A lysine stands out from one helix of the target, a SiaC family regulatory phosphoprotein domain-containing protein from Bacteroidota, offering both a long hydrocarbon stem and a charged tip. The binder facing it is a helical minibinder of 72 residues. All structures and binding outcomes described here are computed predictions, and none comes from an experiment.

Target sequence: MEDLYIPILEDEYDKPFVHFRADSGECEISGESFPEKTAEFYDRLITWLKRYMEEVKGPIDFSIRLSYFNTSSSKRILEIMILLQKYTEAGGKVSSRWHYDPEDLDMEEDIEDLKIISKLPLEMKPEGGETRFKTYDDGED

Starting binder sequence: GEFERQLREIIEIIETVIEIIKAQERRVRQHRRSGDDGELAQLLRMIHELTILAGFFFQDAVDLYESWKAAQ

In silico complex, binder last:
């Protein structure tokens, strides 16, 4: 089967980058997600994953770097996470992580909620450009 | 059957979301004693988003029922 590759197009900032690799099971979704046609976008991802799980039956190494997602996206992301957990329960090998900005406390709690609901043993990986709070106002330098 | 299995899965998801909402409600009650308005606003936004999410899964259950009914 072929890779799923969805680049961020110049006029389409509402959809994240996606690259699911058929040869290795390495899967990445990154950026921001607020597509107008949420089901249309995410059905491609879910269909690809179901086909991989059924036909290739290989390992999945799933990395999420979403810095924003709206509620309709969160439902679809949760469906993916549930699908990954079901694959694990059926004997599939899954490793999964979500990279996030630890200064974004709302995102951190949102990820924790999705992890609880899905039962996926998701590794929450704090990172991002800045890992520390600024200690000065702009007026100093 | 398949209908009952799929419905049970949707209901389990909704139940889990409801338990998370209840946990946030307990935090709201405890927060009223501390008085931090920023934290309260965050908790209420989370409850709102979780309620919408539960609604999406409820709609899935309605859609499943309609599909099952049409196939009878």
């Amino acid at each position: 089967m072929e890779d799923l590759y969805i680049p961020i197009l110049e006029d389409e900032y509402d959809k994240p980058f996606v690259h699911f690799r058929a040869d290795s099971g390495e899967c990445e979704i990154s950026g921001e997600s607020f597509p107008e046609k949420t089901a249309e976008f995410y059905d491609r991802l879910i269909t690809w994953l179901k086909r991989y799980m059924e036909e290739v039956k290989g390992p999945i190494d799933f990395s999420i770097r979403l810095s924003y997602f709206n509620t309709s996206s969160s439902k679809r992301i949760l469906e993916i996470m549930i699908l990954l957990q079901k694959y694990t329960e059926a004997g599939g090998k899954v490793s999964s992580r979500w990279h996030y900005d630890p200064e974004d406390l709302d995102m951190e709690e949102d990820i924790e909620d999705l992890k609880i609901i899905s039962k996926l043993p998701l590794e929450m990986k704090p990172e991002g450009g800045e890992t520390r709070f600024k200690t000065y106002d702009d007026g100093e330098d | 059957g398949e209908f009952e299995r799929q419905l049970r899965e949707i209901i389990e998801i909704i139940e889990t979301v409801i338990e998370i909402i209840k946990a946030q409600e307990r935090r709201v009650r405890q927060h009223r004693r501390s008085g931090d308005d920023g934290e309260l606003a965050q908790l209420l936004r989370m409850i709102h988003e979780l309620t919408i999410l539960a609604g999406f899964f409820f709609q899935d259950a309605v859609d499943l029922y309609e599909s099952w009914k049409a196939a009878q």

That lysine is the target's K75, and it lies against the binder's second helix. The site also includes the target's nonpolar L78, I82, I116 and I117 and its acidic D106, E109, D110 and D113. Each mutant is compared with the parent sequence, meaning the best design up to that point.

What happens when L53Q puts a polar amide in the binder's second helix? The substitution is predicted to destabilize the complex strongly, and the parent sequence stays. L53 rests against the target's K75, whereas the mutant cannot be placed on the target with any confidence, so its contacts are unknown. A reasonable inference is that the lysine's stem needs a nonpolar neighbor here, and that an amide is costly to shield from water.

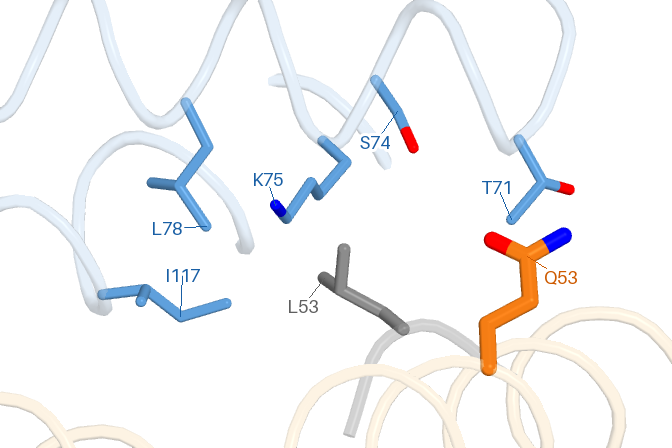
L53Q laid onto the parent's pose, with the old side chain in gray, the new one in orange, and target residues T71, S74, K75, L78 and I117 in blue. Each close-up shows one of several predicted models, with close polar atoms joined by dashes; the text follows the consensus of the predictions, so the two can differ.

How does Q42R, earlier in the same helix, fare? It is computed to be strongly favorable, and the mutant becomes the parent sequence. Q42 lies against the target's D106 and forms a hydrogen bond with it. R42 keeps that close contact and makes salt bridges to the target's D106 and E109. The gain probably comes from arginine's long reach and positive charge, which suit a cluster of carboxylates.

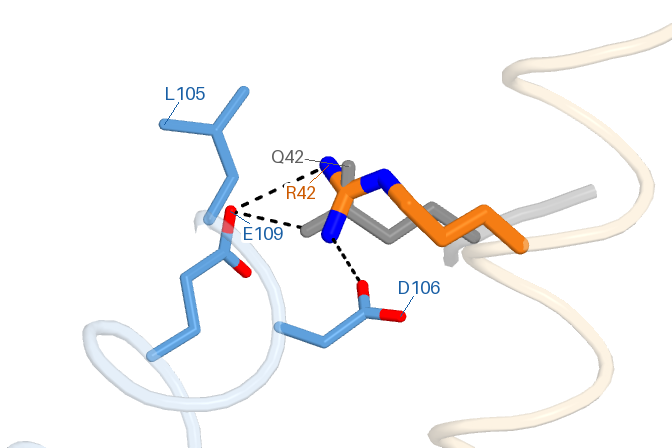
Q42R with target residues L105, D106 and E109.

Does T16I, which removes a hydroxyl from the first helix, make a difference? The predicted stability is about the same, so T16 stays. Threonine and isoleucine both sit against the target's I117. Both are branched close to the backbone, and the smaller one apparently supplies as much surface as this contact can use.

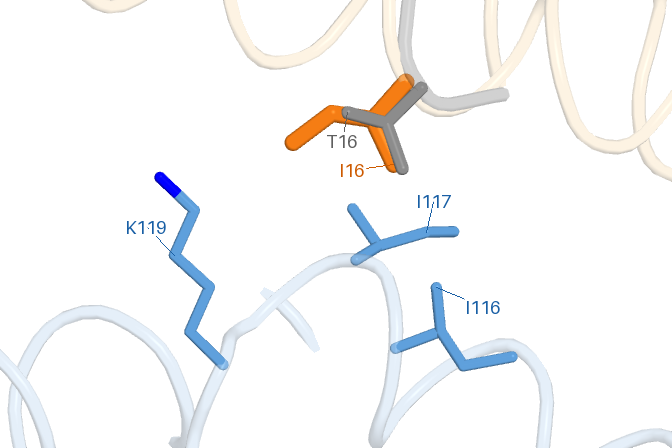
T16I with target residues I116, I117 and K119.

What comes of exchanging a ring for an amide in the second helix, with F56Q? This substitution is computed to be unfavorable and is set aside. F56 spreads across the target's T71, S72 and K75, while Q56 touches only K75. Either the smaller footprint or the greater polarity could be responsible, and this mutant alone cannot separate them.

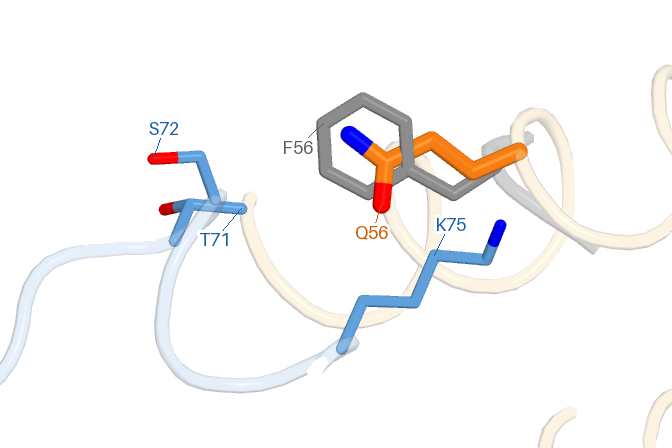
F56Q with target residues T71, S72 and K75.

One position along, what does F57H do? It is predicted to destabilize the complex severely, so F57 is retained. The phenylalanine nestles against the target's K75 and L78, but no reliable bound arrangement emerges for the mutant. Histidine is also a flat ring, though smaller and much more polar, which suggests that this position depends on a broad hydrophobic face.

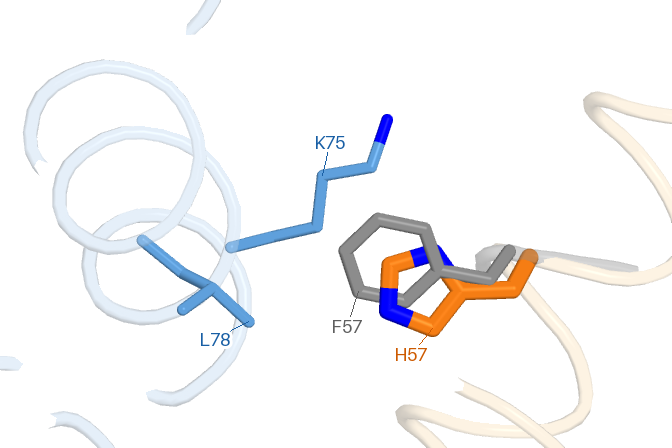
F57H laid onto the parent's pose, with target residues K75 and L78.

How does the complex respond when F56Y adds a hydroxyl to the binder's ring? The substitution is computed to be neutral, and the parent sequence is unchanged. Y56 covers the target's T71, S72 and K75 just as F56 does. The ring seems to do the work in both, with the hydroxyl tolerated at its edge.

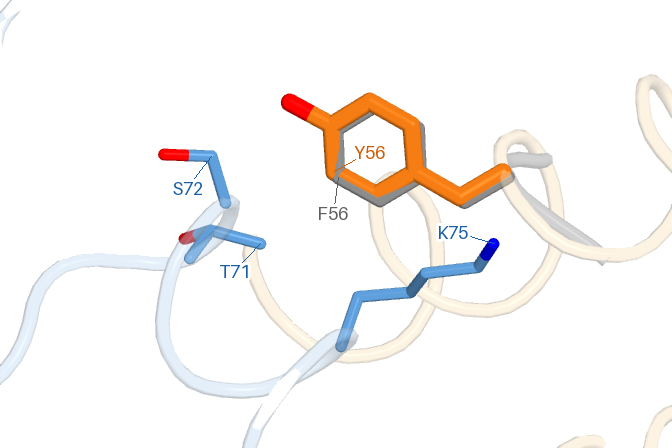
F56Y with target residues T71, S72 and K75.

What if M46K replaces a flexible, uncharged side chain in the second helix with a charged one? The substitution is predicted to stabilize the complex and is carried forward alongside Q42R. M46 merely leans on the target's E109, whereas K46 forms salt bridges with E109, D110 and D113. Lysine keeps a long, flexible stem and adds a positive tip, a likely better match for such acidic surroundings.

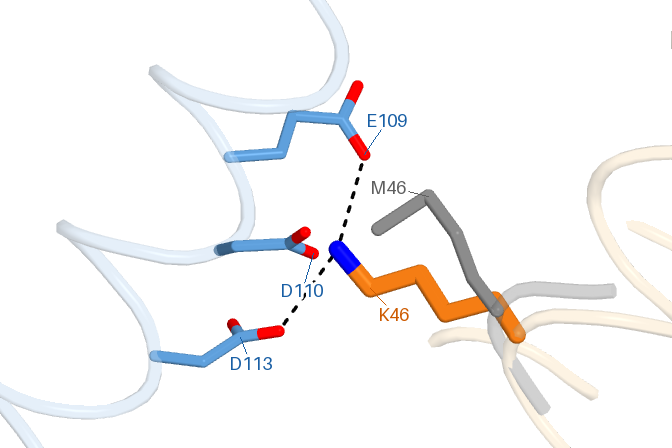
M46K with target residues E109, D110 and D113.

And what of a lysine in the first helix, through Q24K? This is computed to be favorable, and it joins the parent sequence. Q24 has no lasting contact with the target, while K24 makes salt bridges to the target's E109 and D113.

The neighboring pairs rearrange as well. The binder's K46 gives up E109 and D113, settles against the target's D106 and forms a hydrogen bond to its backbone, and the binder's R45 gains a salt bridge to D106. The benefit may therefore come from both helices sharing the acidic patch, even though some earlier pairings are lost.

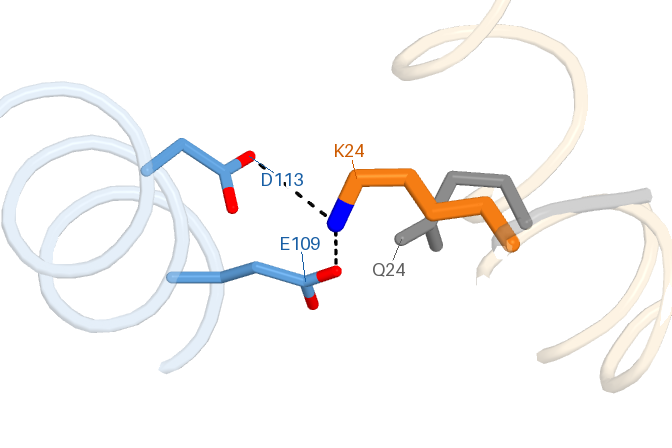
Q24K with target residues E109 and D113.

What follows when D60Y trades an acid in the second helix for an aromatic ring? The mutant is computed to be unfavorable and is not kept. D60 forms a salt bridge with the target's K75, although it also lies near the like charge of the target's E79. Y60 finds no steady partner. Losing the salt bridge appears to cost more than any relief from repulsion returns.

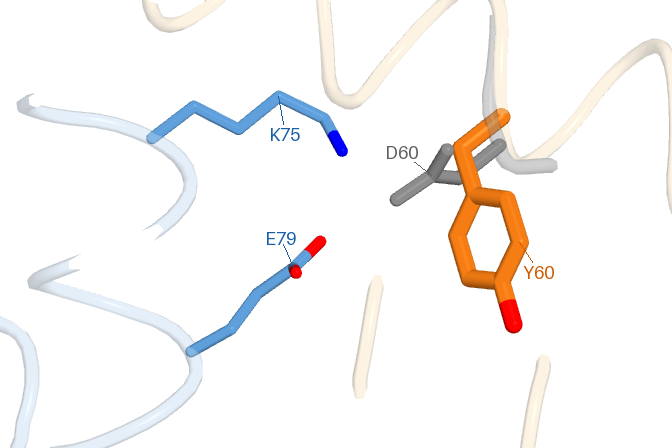
D60Y with target residues K75 and E79.

Does it matter if E49Q neutralizes another acid in that helix? Predicted stability hardly moves, and E49 remains. The glutamate sits close to the target's D110, a pairing of like charges, while Q49 only grazes the target's T71. Removing a repulsion might be expected to help, and the contacts do not explain why it does not.

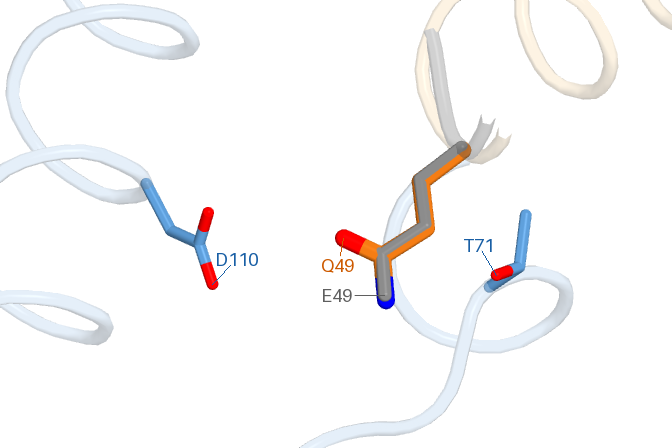
E49Q with target residues T71 and D110.

What does reversing a binder charge with D60K do? It is predicted to destabilize the complex, so D60 stays. K60 lies against the target's E79 and forms a salt bridge with it, in place of the aspartate's bridge to K75. Nearby, the binder's F56 loses the target's T71, and its F57 loses K75.

The binder also gains a salt bridge from E12 to the target's K119, along with contacts from T16 and L53 to the target's I116 and L78, respectively, but these evidently do not compensate. Both substitutions at position 60 give up the pairing with K75, which makes that loss the simplest shared explanation.

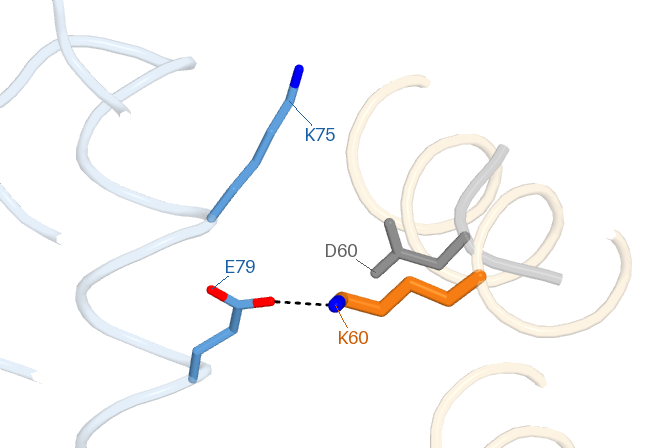
D60K with target residues K75 and E79.

How does shortening an acid in the first helix, with E9D, turn out? It is computed to be neither favorable nor unfavorable, and E9 is kept. Either acid makes a salt bridge to the target's K86, so the exact length seems unimportant. In the mutant, the binder's E12 also pairs with the target's K119 and its T16 meets the target's I116, with no net benefit predicted.

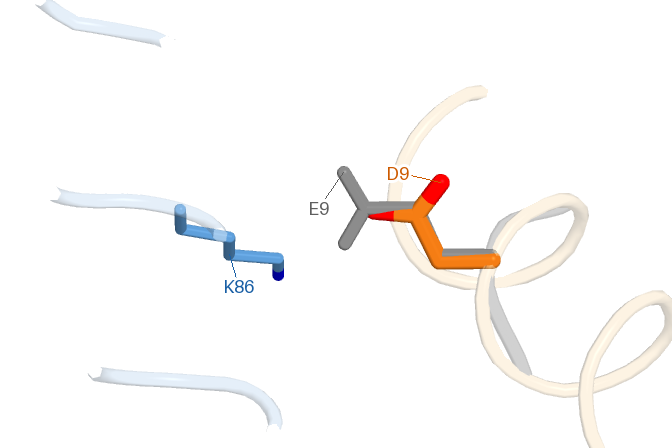
E9D with target residue K86.

What is the effect of trimming a methyl group from the first helix with I13V? The complex is predicted to be about as stable as before, and the parent sequence stands. I13 presses on the target's I82, whereas V13 only brushes I82 and I117. A snug fit here seems to contribute little, at least while the side chain remains nonpolar.

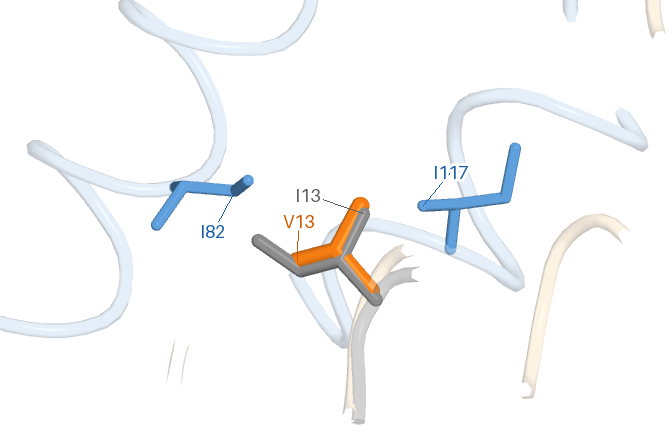
I13V with target residues I82 and I117.

What happens when R45K swaps one positive side chain for another in the second helix? No appreciable change is computed, and R45 stays. The arginine's salt bridge to the target's D106 disappears, and K45 makes no persistent contact, while the binder's T16 picks up the target's I116. The bridge may be dispensable because the binder's R42 and K46 already engage D106.

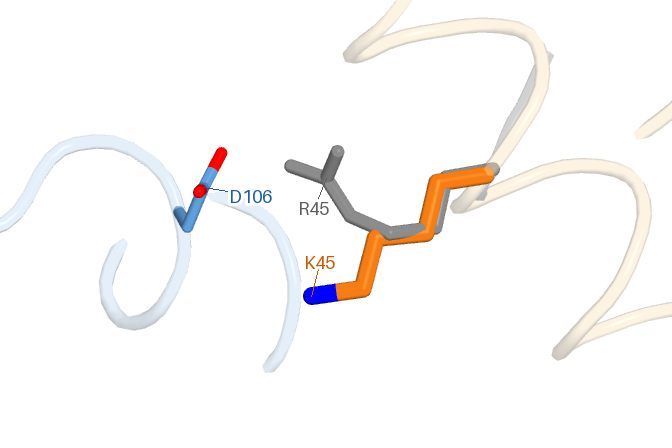
R45K with target residue D106.

How does L43K, which adds a positive charge to the second helix, compare? It leaves the predicted stability essentially level and is not carried forward. L43 makes only glancing contact with the target's E109. K43 forms a salt bridge with that glutamate, but the binder's R27 loses its own bridge to it, so one partner seems simply to replace another.

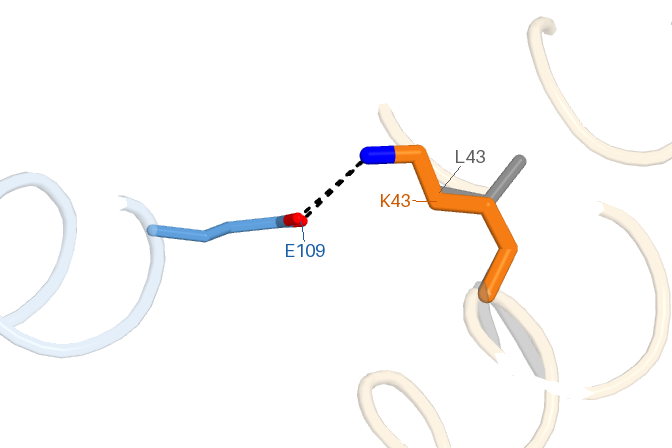
L43K with target residue E109.

What does an aliphatic side chain do in place of the binder's ring, as in F56L? The substitution is computed to be roughly neutral, and F56 is retained. L56 keeps the contact with the target's K75 but lets go of T71 and S72. Glutamine loses those same contacts and is unfavorable, so the comparison suggests that a nonpolar surface against K75 matters more than the ring's wider reach.

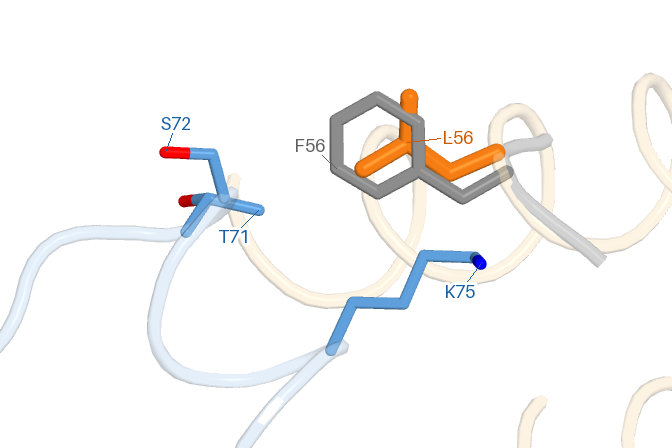
F56L with target residues T71, S72 and K75.

The best design overall carries Q24K/Q42R/M46K, a combination predicted to stabilize the complex greatly relative to the start, and its interface is modelled with confidence.

Final binder sequence: GEFERQLREIIEIIETVIEIIKAKERRVRQHRRSGDDGELARLLRKIHELTILAGFFFQDAVDLYESWKAAQ

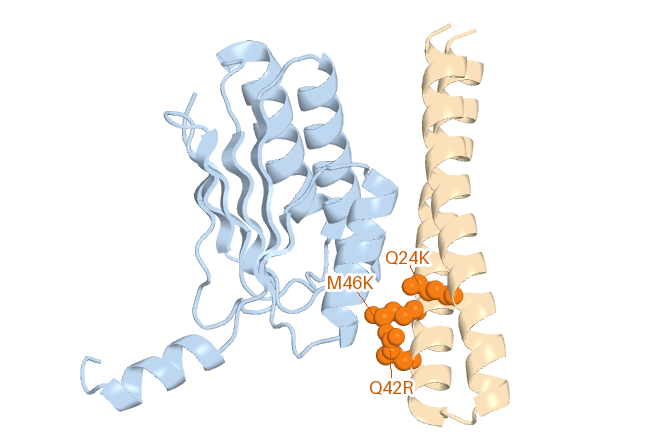
The whole final complex, with the target in pale blue, the binder in pale orange, and the side chains of Q24K/Q42R/M46K as orange spheres.

The predictions favor a binder that surrounds the target's K75 with nonpolar side chains and offers an acid to its tip. The binder's L53 and F57 are the most sensitive positions tested, position 56 accepts phenylalanine, tyrosine or leucine, and D60 supplies the acid. The changes to avoid are glutamine at 53 or 56, histidine at 57, and loss of the negative charge at 60, despite the nearby E79 of the target. Along the binder's first helix, conservative changes at 9 and 13, or isoleucine at 16, make little predicted difference.

Across from the target's D106, E109, D110 and D113, the predictions favor long, positive side chains on the binder: arginine at 42 above all, and lysines at 24 and 46. Placement appears to matter as well as charge, since a further lysine at 43, which takes over an existing salt bridge, brings no computed gain.